Q: The target is the Mor transcription activator domain protein from Ethanoligenens harbinense.

Target sequence: MELRHITVSDLKGEQRDLAETVGLETYLKLVRIFGGCNLYIYKADTILRIARDTEIRRRYNGRNLHELVAAFGMSERAVRKILSGRAYPARRVKQRRRAASSS

Starting binder: SKEEYEEIKEQLEDLKELMEDYLEEFEEEGKERAAEKTAVLIEIAEEPIEKIENGSDKSVDFFEAIYLILFSLFIQVVEAAQ

Computed backbone of the complex, before any changes:
Amino acid sequence: MELRHITVSDLKGEQRDLAETVGLETYLKLVRIFGGCNLYIYKADTILRIARDTEIRRRYNGRNLHELVAAFGMSERAVRKILSGRAYPARRVKQRRRAASSS
Amino acid sequence: SKEEYEEIKEQLEDLKELMEDYLEEFEEEGKERAAEKTAVLIEIAEEPIEKIENGSDKSVDFFEAIYLILFSLFIQVVEAAQ
């Protein structure tokens, strides 16, 4: 029996709640790629904060700090902290620290 | 409202662009499973964008839920690939 024959009424508990929330078609695509994985669904405010910080980093060009401060309604200190902080999602980036420590 | 739909569409498009950037890097690095998972998440993101453009009967909340879940899963794909 293929997954496309499953209906929402075949699901129970949190799986049914998820399928009702995102739609059965989307739920089944998630089952195919993530099925059996132990995954954490982040809180909405956590995701929104990550998305904001990601967008700030993507828009920063070295010269537009005050534009970002105005656009996002944040303090200059908060924006600078985001720009100096660790990217989310965490990317693997080449470390530049080695060049400074080798003389 | 129409403004809310455009906002969530833009958020989905931004997420899709982010995932496309990572997909390219995963492919260059030979991270086949991360690339496969990211490609499926991109495919899932395309559908709600198209639905908003074509005038869907789904609520803004429906699209917001998809966005939040996709972003959450994508973060974990990236973390697992580290």

A: Every structure and outcome here comes from computed models of the complex, not from measurement.

Q: What does L73A do? The binder's Leu73, in helix 3, rests against target Leu30, Phe34 and Leu39.

A: It scores above the starting design and becomes the incumbent. Ala73 keeps Phe34 and Leu39, while binder Ile69 gains target Ile41 and binder Leu41 shifts from target Phe34 to Ile33. A smaller side chain probably lets the helices settle better against this hydrophobic patch.

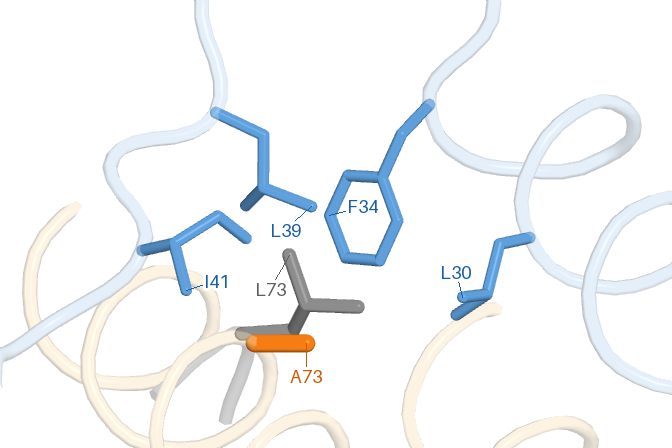
L73A is shown with the old side chain in gray, the new one in orange, and target Leu30, Phe34, Leu39 and Ile41 in blue. Throughout, dashed lines are the polar contacts of just the one model drawn; the text goes by what most predictions agree on, which may be fewer bonds.

Q: And E47I/V77N? Binder Glu47, in helix 2, lies near the similarly charged target Glu25, and Val77, in helix 3, touches target Phe34.

A: The pair is predicted to be strongly deleterious and is dropped. The binder has no reliable placement, so new contacts cannot be read. Polar asparagine may suit Phe34 poorly, but either mutation could be responsible.

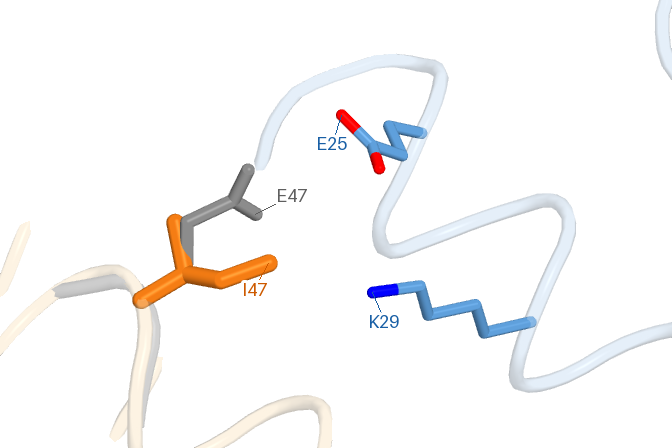
E47I is overlaid on the earlier design's pose, beside target Glu25 and Lys29.

Q: What about D14N/E25D/I75L? In binder helix 1, Asp14 sits near target Glu55 and Glu25 pairs with target Arg91. Ile75, in helix 3, contacts target Tyr42, Ile50 and Tyr88.

A: This variant is expected to enhance affinity, and all three mutations carry forward. Asn14 removes a likely repulsion, Asp25 pairs with target Lys94 as well as Arg91, and Leu75 adds target Pro89. Binder Glu17 and Asp21 also gain salt bridges to target Arg58 and Arg91, respectively. Charge matching and packing may both contribute.

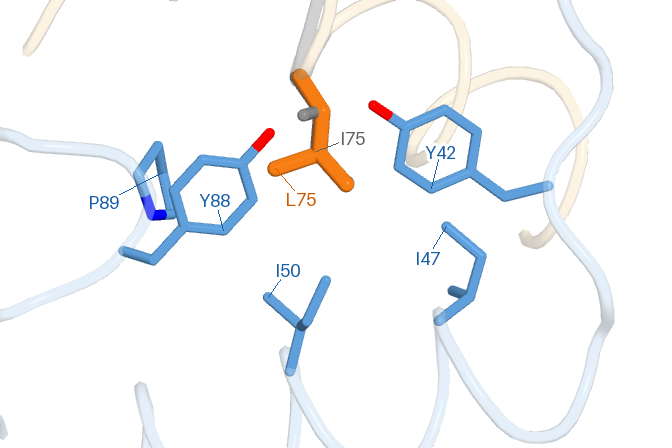
I75L is shown among target Tyr42, Ile47, Ile50, Tyr88 and Pro89.

Q: How does E43R fare? Binder Glu43, in helix 2, forms salt bridges with target Lys29 and Arg32.

A: It scores below the incumbent, so Glu43 stays. Arg43 finds no stable partner. The likely cost is trading those salt bridges for a positive charge facing a positive patch.

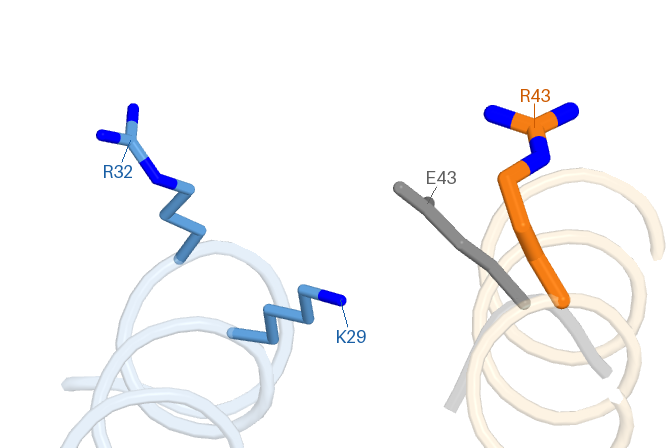
E43R is shown with target Lys29 and Arg32.

Q: What happens with L18K/E47M/Q76E? Binder Leu18, in helix 1, touches target Thr54, and Glu47 pairs with target Lys29 near Glu25. Gln76, in helix 3, lies against target Leu39, Tyr40 and Tyr42, hydrogen bonding to the Tyr40 backbone.

A: Predicted affinity falls sharply, and the incumbent stands. Lys18 only grazes Thr54, Met47 loses the salt bridge, and Glu76 swaps the backbone bond for a hydrogen bond to Tyr42. Lost packing and lost charge pairing could both matter, but their shares cannot be separated.

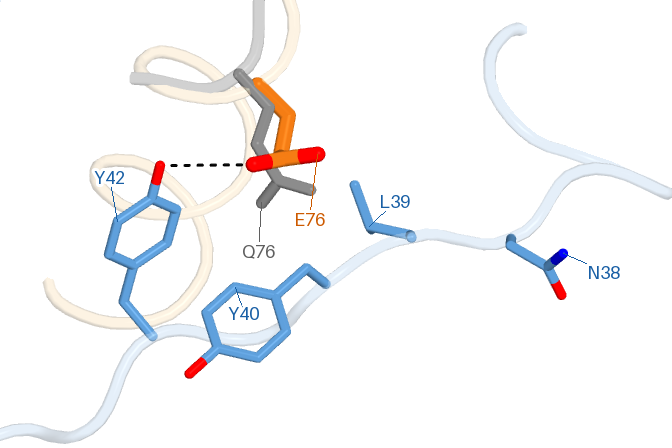
Q76E is shown beside target Asn38, Leu39, Tyr40 and Tyr42.

Q: And D21E, in helix 1, where binder Asp21 pairs with target Arg91?

A: It is predicted to be neutral and is not kept. Glu21 pairs with target Arg58 instead, plausibly an even exchange of one arginine for another.

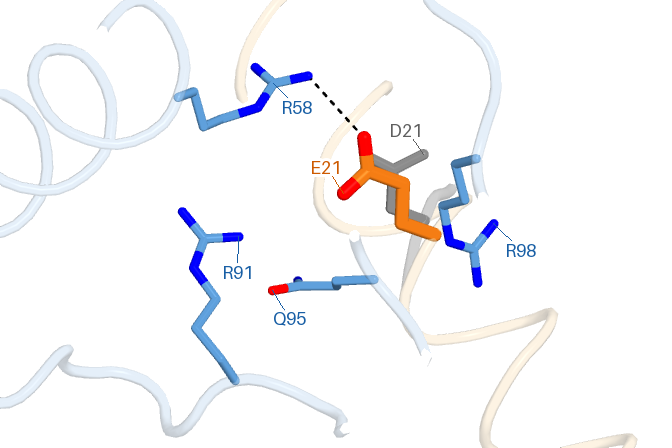
D21E is shown with target Arg58, Arg91, Gln95 and Arg98.

Q: What about K37R/F71Y? Binder Lys37, in helix 2, touches target Ile33, while Phe71, in helix 3, meets target Ile47, Ile50 and Ala51.

A: The pair is predicted to be beneficial and gives the new incumbent. Arg37 hydrogen bonds to the Ile33 backbone and also reaches target Phe34. Tyr71 keeps Ile47 and Ala51 but loses Ile50, and binder Asp21 switches from target Arg91 to Arg58. The new backbone bond is a plausible source of the gain, though neither mutation appears alone.

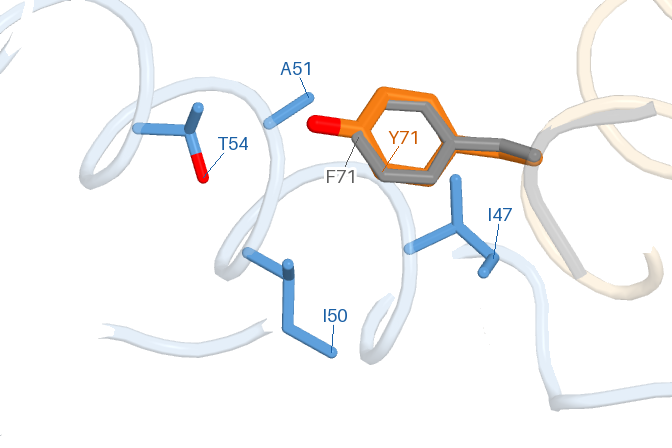
F71Y is shown against target Ile47, Ile50, Ala51 and Thr54.

Q: How does E17Y/Q82M compare? Binder Glu17, in helix 1, pairs with target Arg58. The terminal Gln82 bonds to the backbone of target Ala90 and touches Arg92.

A: It scores level with the incumbent, which stays. Tyr17 has no lasting contact, and Met82 rests on Ala90 without the hydrogen bond. Binder Tyr22 bonds to that backbone instead, which may offset the losses.

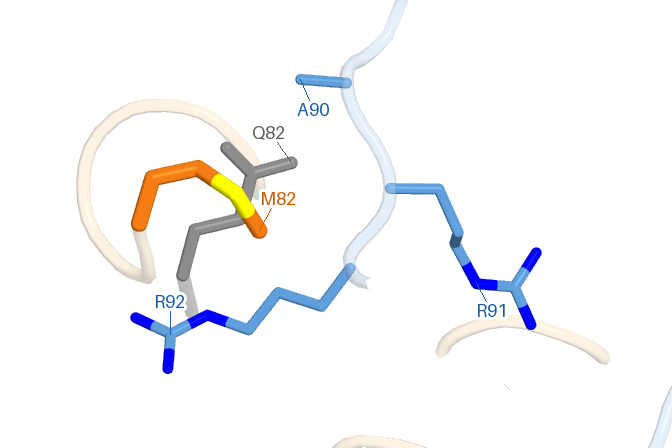
Q82M is shown beside target Ala90, Arg91 and Arg92.

Q: And E3R/L68V/Q76S? Binder Glu3, in helix 1, has no regular partner. Leu68, in helix 3, touches target Ala44 and Ile47, and Gln76 holds the target loop around Tyr40.

A: Affinity is expected to stay much the same, and none is adopted. Arg3 remains free, Val68 keeps only Ala44, and Ser76 loses the backbone bond. Binder Tyr67 and Ser72 gain target Ile47 and Ile41, respectively, perhaps compensating. The Gln76 bond seems dispensable in this setting.

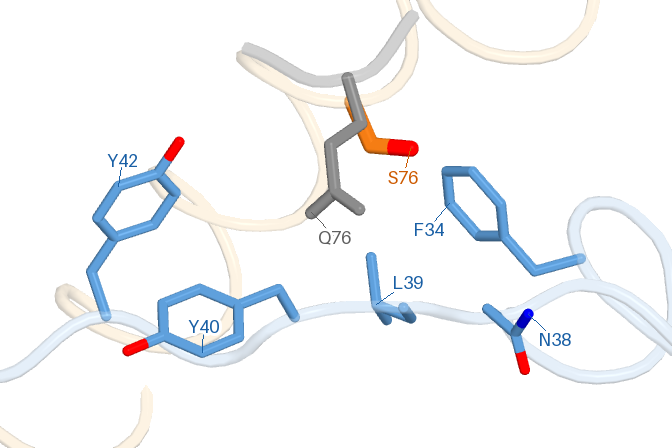
Q76S is shown with target Phe34, Asn38, Leu39, Tyr40 and Tyr42.

Q: What does I69V do in helix 3, where binder Ile69 contacts target Ile41?

A: The prediction is neutral, so Ile69 remains. Val69 touches target Val22 instead, apparently replacing one hydrophobic contact with a comparable one.

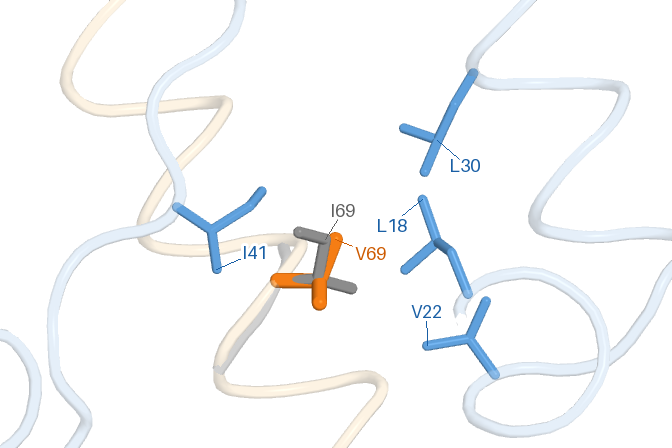
I69V is shown among target Leu18, Val22, Leu30 and Ile41.

Q: What about K58R? Binder Lys58 sits in a loop with no consistent target contact.

A: This variant scores about the same as the incumbent and is set aside. Arg58 of the binder also finds no partner, as seems reasonable for a conservative swap away from the interface.

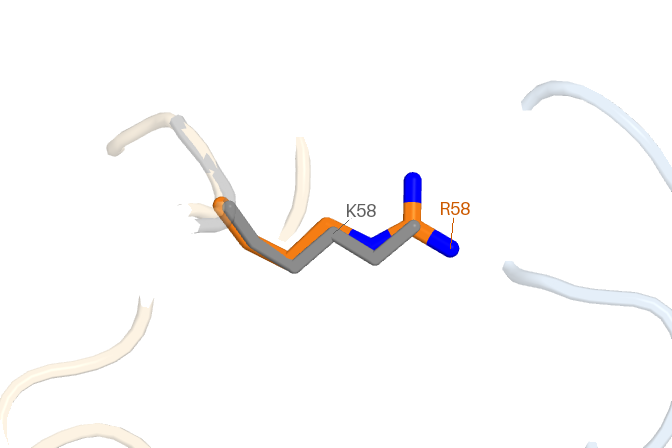
K58R is shown with no target residue close enough to draw.

Q: And E47L/Q82D? Binder Glu47 still lies near target Glu25, and Gln82 meets target Ala90 and Arg92.

A: It scores far below the incumbent and is discarded. Leu47 lies against Glu25, while Asp82 loses the backbone bond but pairs with Arg92. These contacts do not explain so large a drop. Isoleucine, methionine and leucine at binder position 47 all accompany large losses, which casts suspicion on a hydrophobic residue there, although each comes with other mutations.

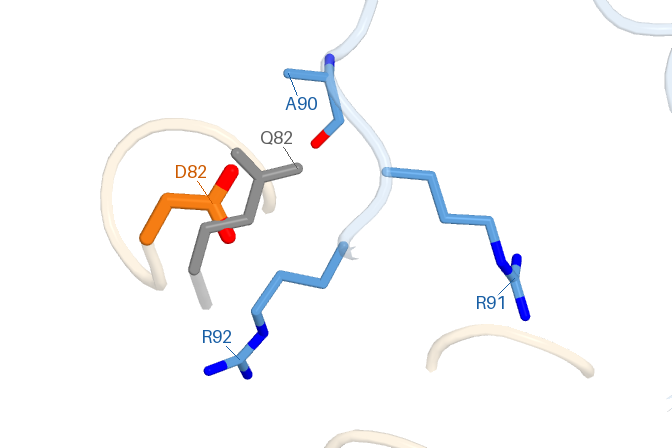
Q82D is shown beside target Ala90, Arg91 and Arg92.

Q: How does D21E fare now that binder Asp21 pairs with target Arg58?

A: It is again predicted to be neutral, and Asp21 stays. Glu21 reaches both target Arg58 and Arg91. An extra salt bridge may be worth little when flexible side chains can interact with water instead.

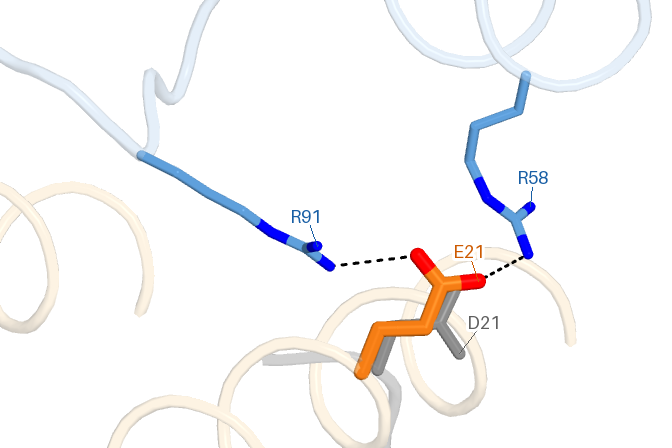
D21E is shown with target Arg58 and Arg91.

Q: What about R33K, in helix 2, where binder Arg33 just brushes target Ile33?

A: No real change in affinity is expected, and the incumbent holds. Lys33 makes no persistent contact, but there is probably little to lose here.

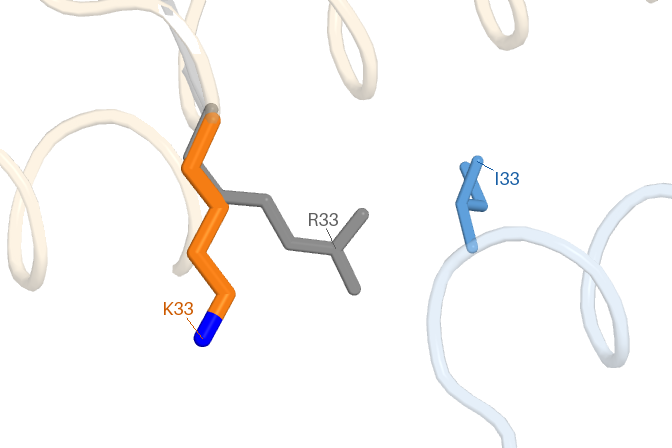
R33K is shown near target Ile33.

Q: And R37Y? Binder Arg37 touches target Ile33 and Phe34 and bonds to the Ile33 backbone.

A: This mutation is expected to reduce affinity, so Arg37 is retained. Tyr37 still touches Ile33 but loses both Phe34 and the hydrogen bond. A rigid ring probably cannot present a donor to that backbone as flexible arginine can.

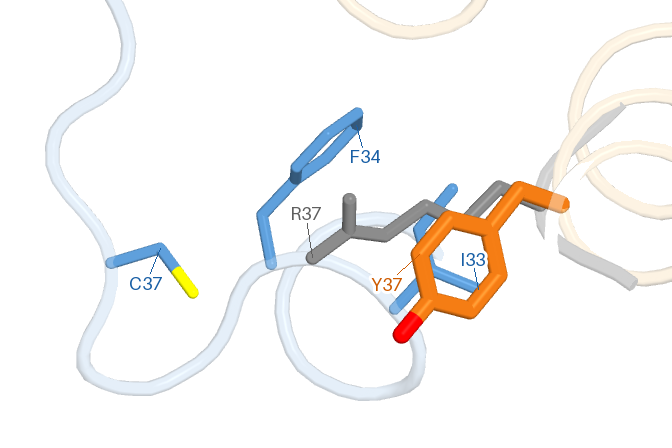
R37Y is shown with target Ile33, Phe34 and Cys37.

Q: What happens with D21E/E64R/I69V? Binder Asp21 pairs with target Arg58, Glu64 in helix 3 has no stable partner, and Ile69 touches target Ile41.

A: Together they score on a par with the incumbent and are not carried forward. Glu21 bridges target Arg58 and Arg91, Arg64 stays free, and Val69 moves to target Val22. Two individually neutral mutations appear to gain nothing from this combination.

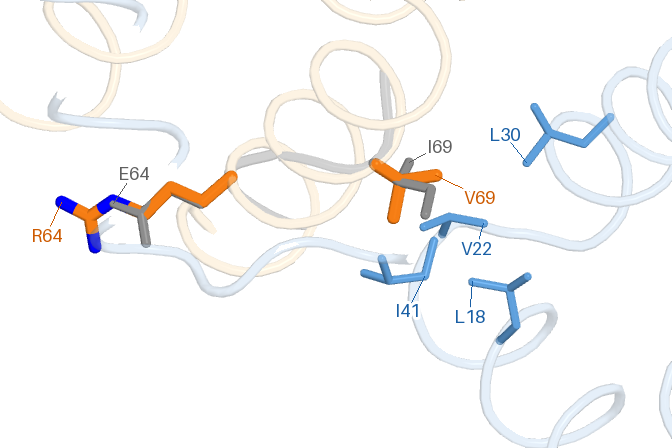
I69V and E64R are shown with target Leu18, Val22, Leu30 and Ile41.

Q: And D25E, restoring the original residue where binder Asp25 pairs with target Arg91?

A: The reversal is predicted to be neutral, leaving Asp25 in place. Glutamate makes the same salt bridge, suggesting that either acid serves and that the earlier gain from D14N/E25D/I75L owes more to the other mutations.

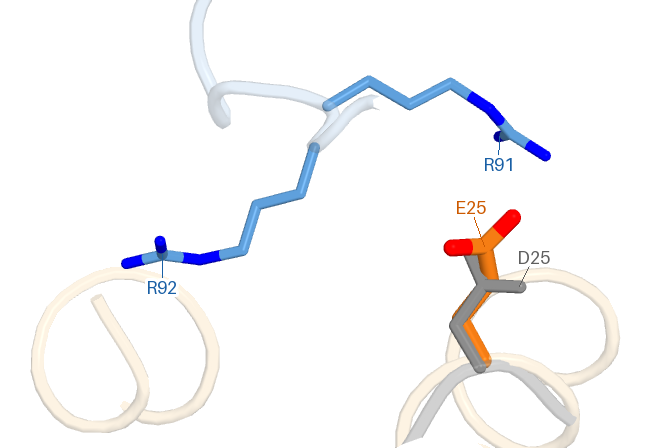
D25E is shown beside target Arg91 and Arg92.

Q: Which design is best overall?

A: The incumbent carrying D14N/E25D/K37R/F71Y/L73A/I75L, which scores far above the start and has a confidently predicted interface.

Its sequence is: SKEEYEEIKEQLENLKELMEDYLEDFEEEGKERAAERTAVLIEIAEEPIEKIENGSDKSVDFFEAIYLILYSAFLQVVEAAQ

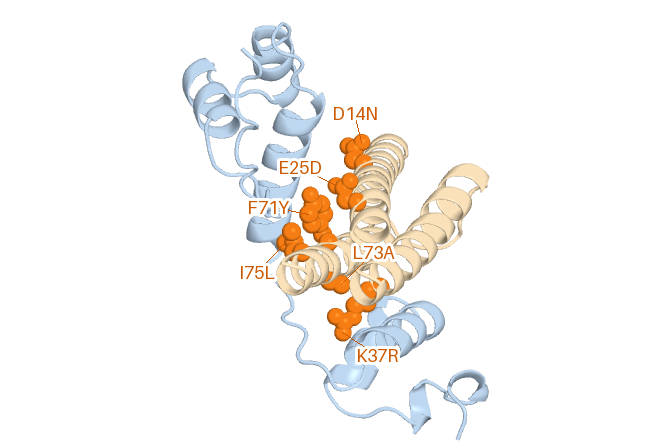
The whole final complex is shown with the target in pale blue, the binder in pale orange, and side chains that differ from the start as orange spheres.

Q: What does this target want from a binder?

A: The predictions favor a closely fitted, largely hydrophobic helix 3. Small Ala73 is preferred to leucine against target Phe34 and Leu39. Binder Leu75 sits among target Tyr42, Ile50, Tyr88 and Pro89, and an aromatic ring at binder position 71 covers target Ile47 and Ala51. From helix 2, Val40, Leu41 and Ile44 add packing along the target helix bearing Lys29 and Ile33.

Around that core, the models favor hydrogen bonds to the target backbone, notably from binder Arg37 to Ile33. Binder Tyr22, Ser72, Gln76 and Gln82 supply others, though the last two can be replaced in some combinations. Acidic side chains suit the target's basic patches: binder Glu43 faces Lys29 and Arg32, and either acid at binder positions 21 and 25 serves the region around Arg58 and Arg91. Uncharged Asn14 may help beside target Glu55.

The predictions argue against arginine at binder position 43 and tyrosine at 37. Less certainly, since these mutations never appear alone, they discourage a hydrophobic residue at 47, along with V77N, L18K, Q76E and Q82D.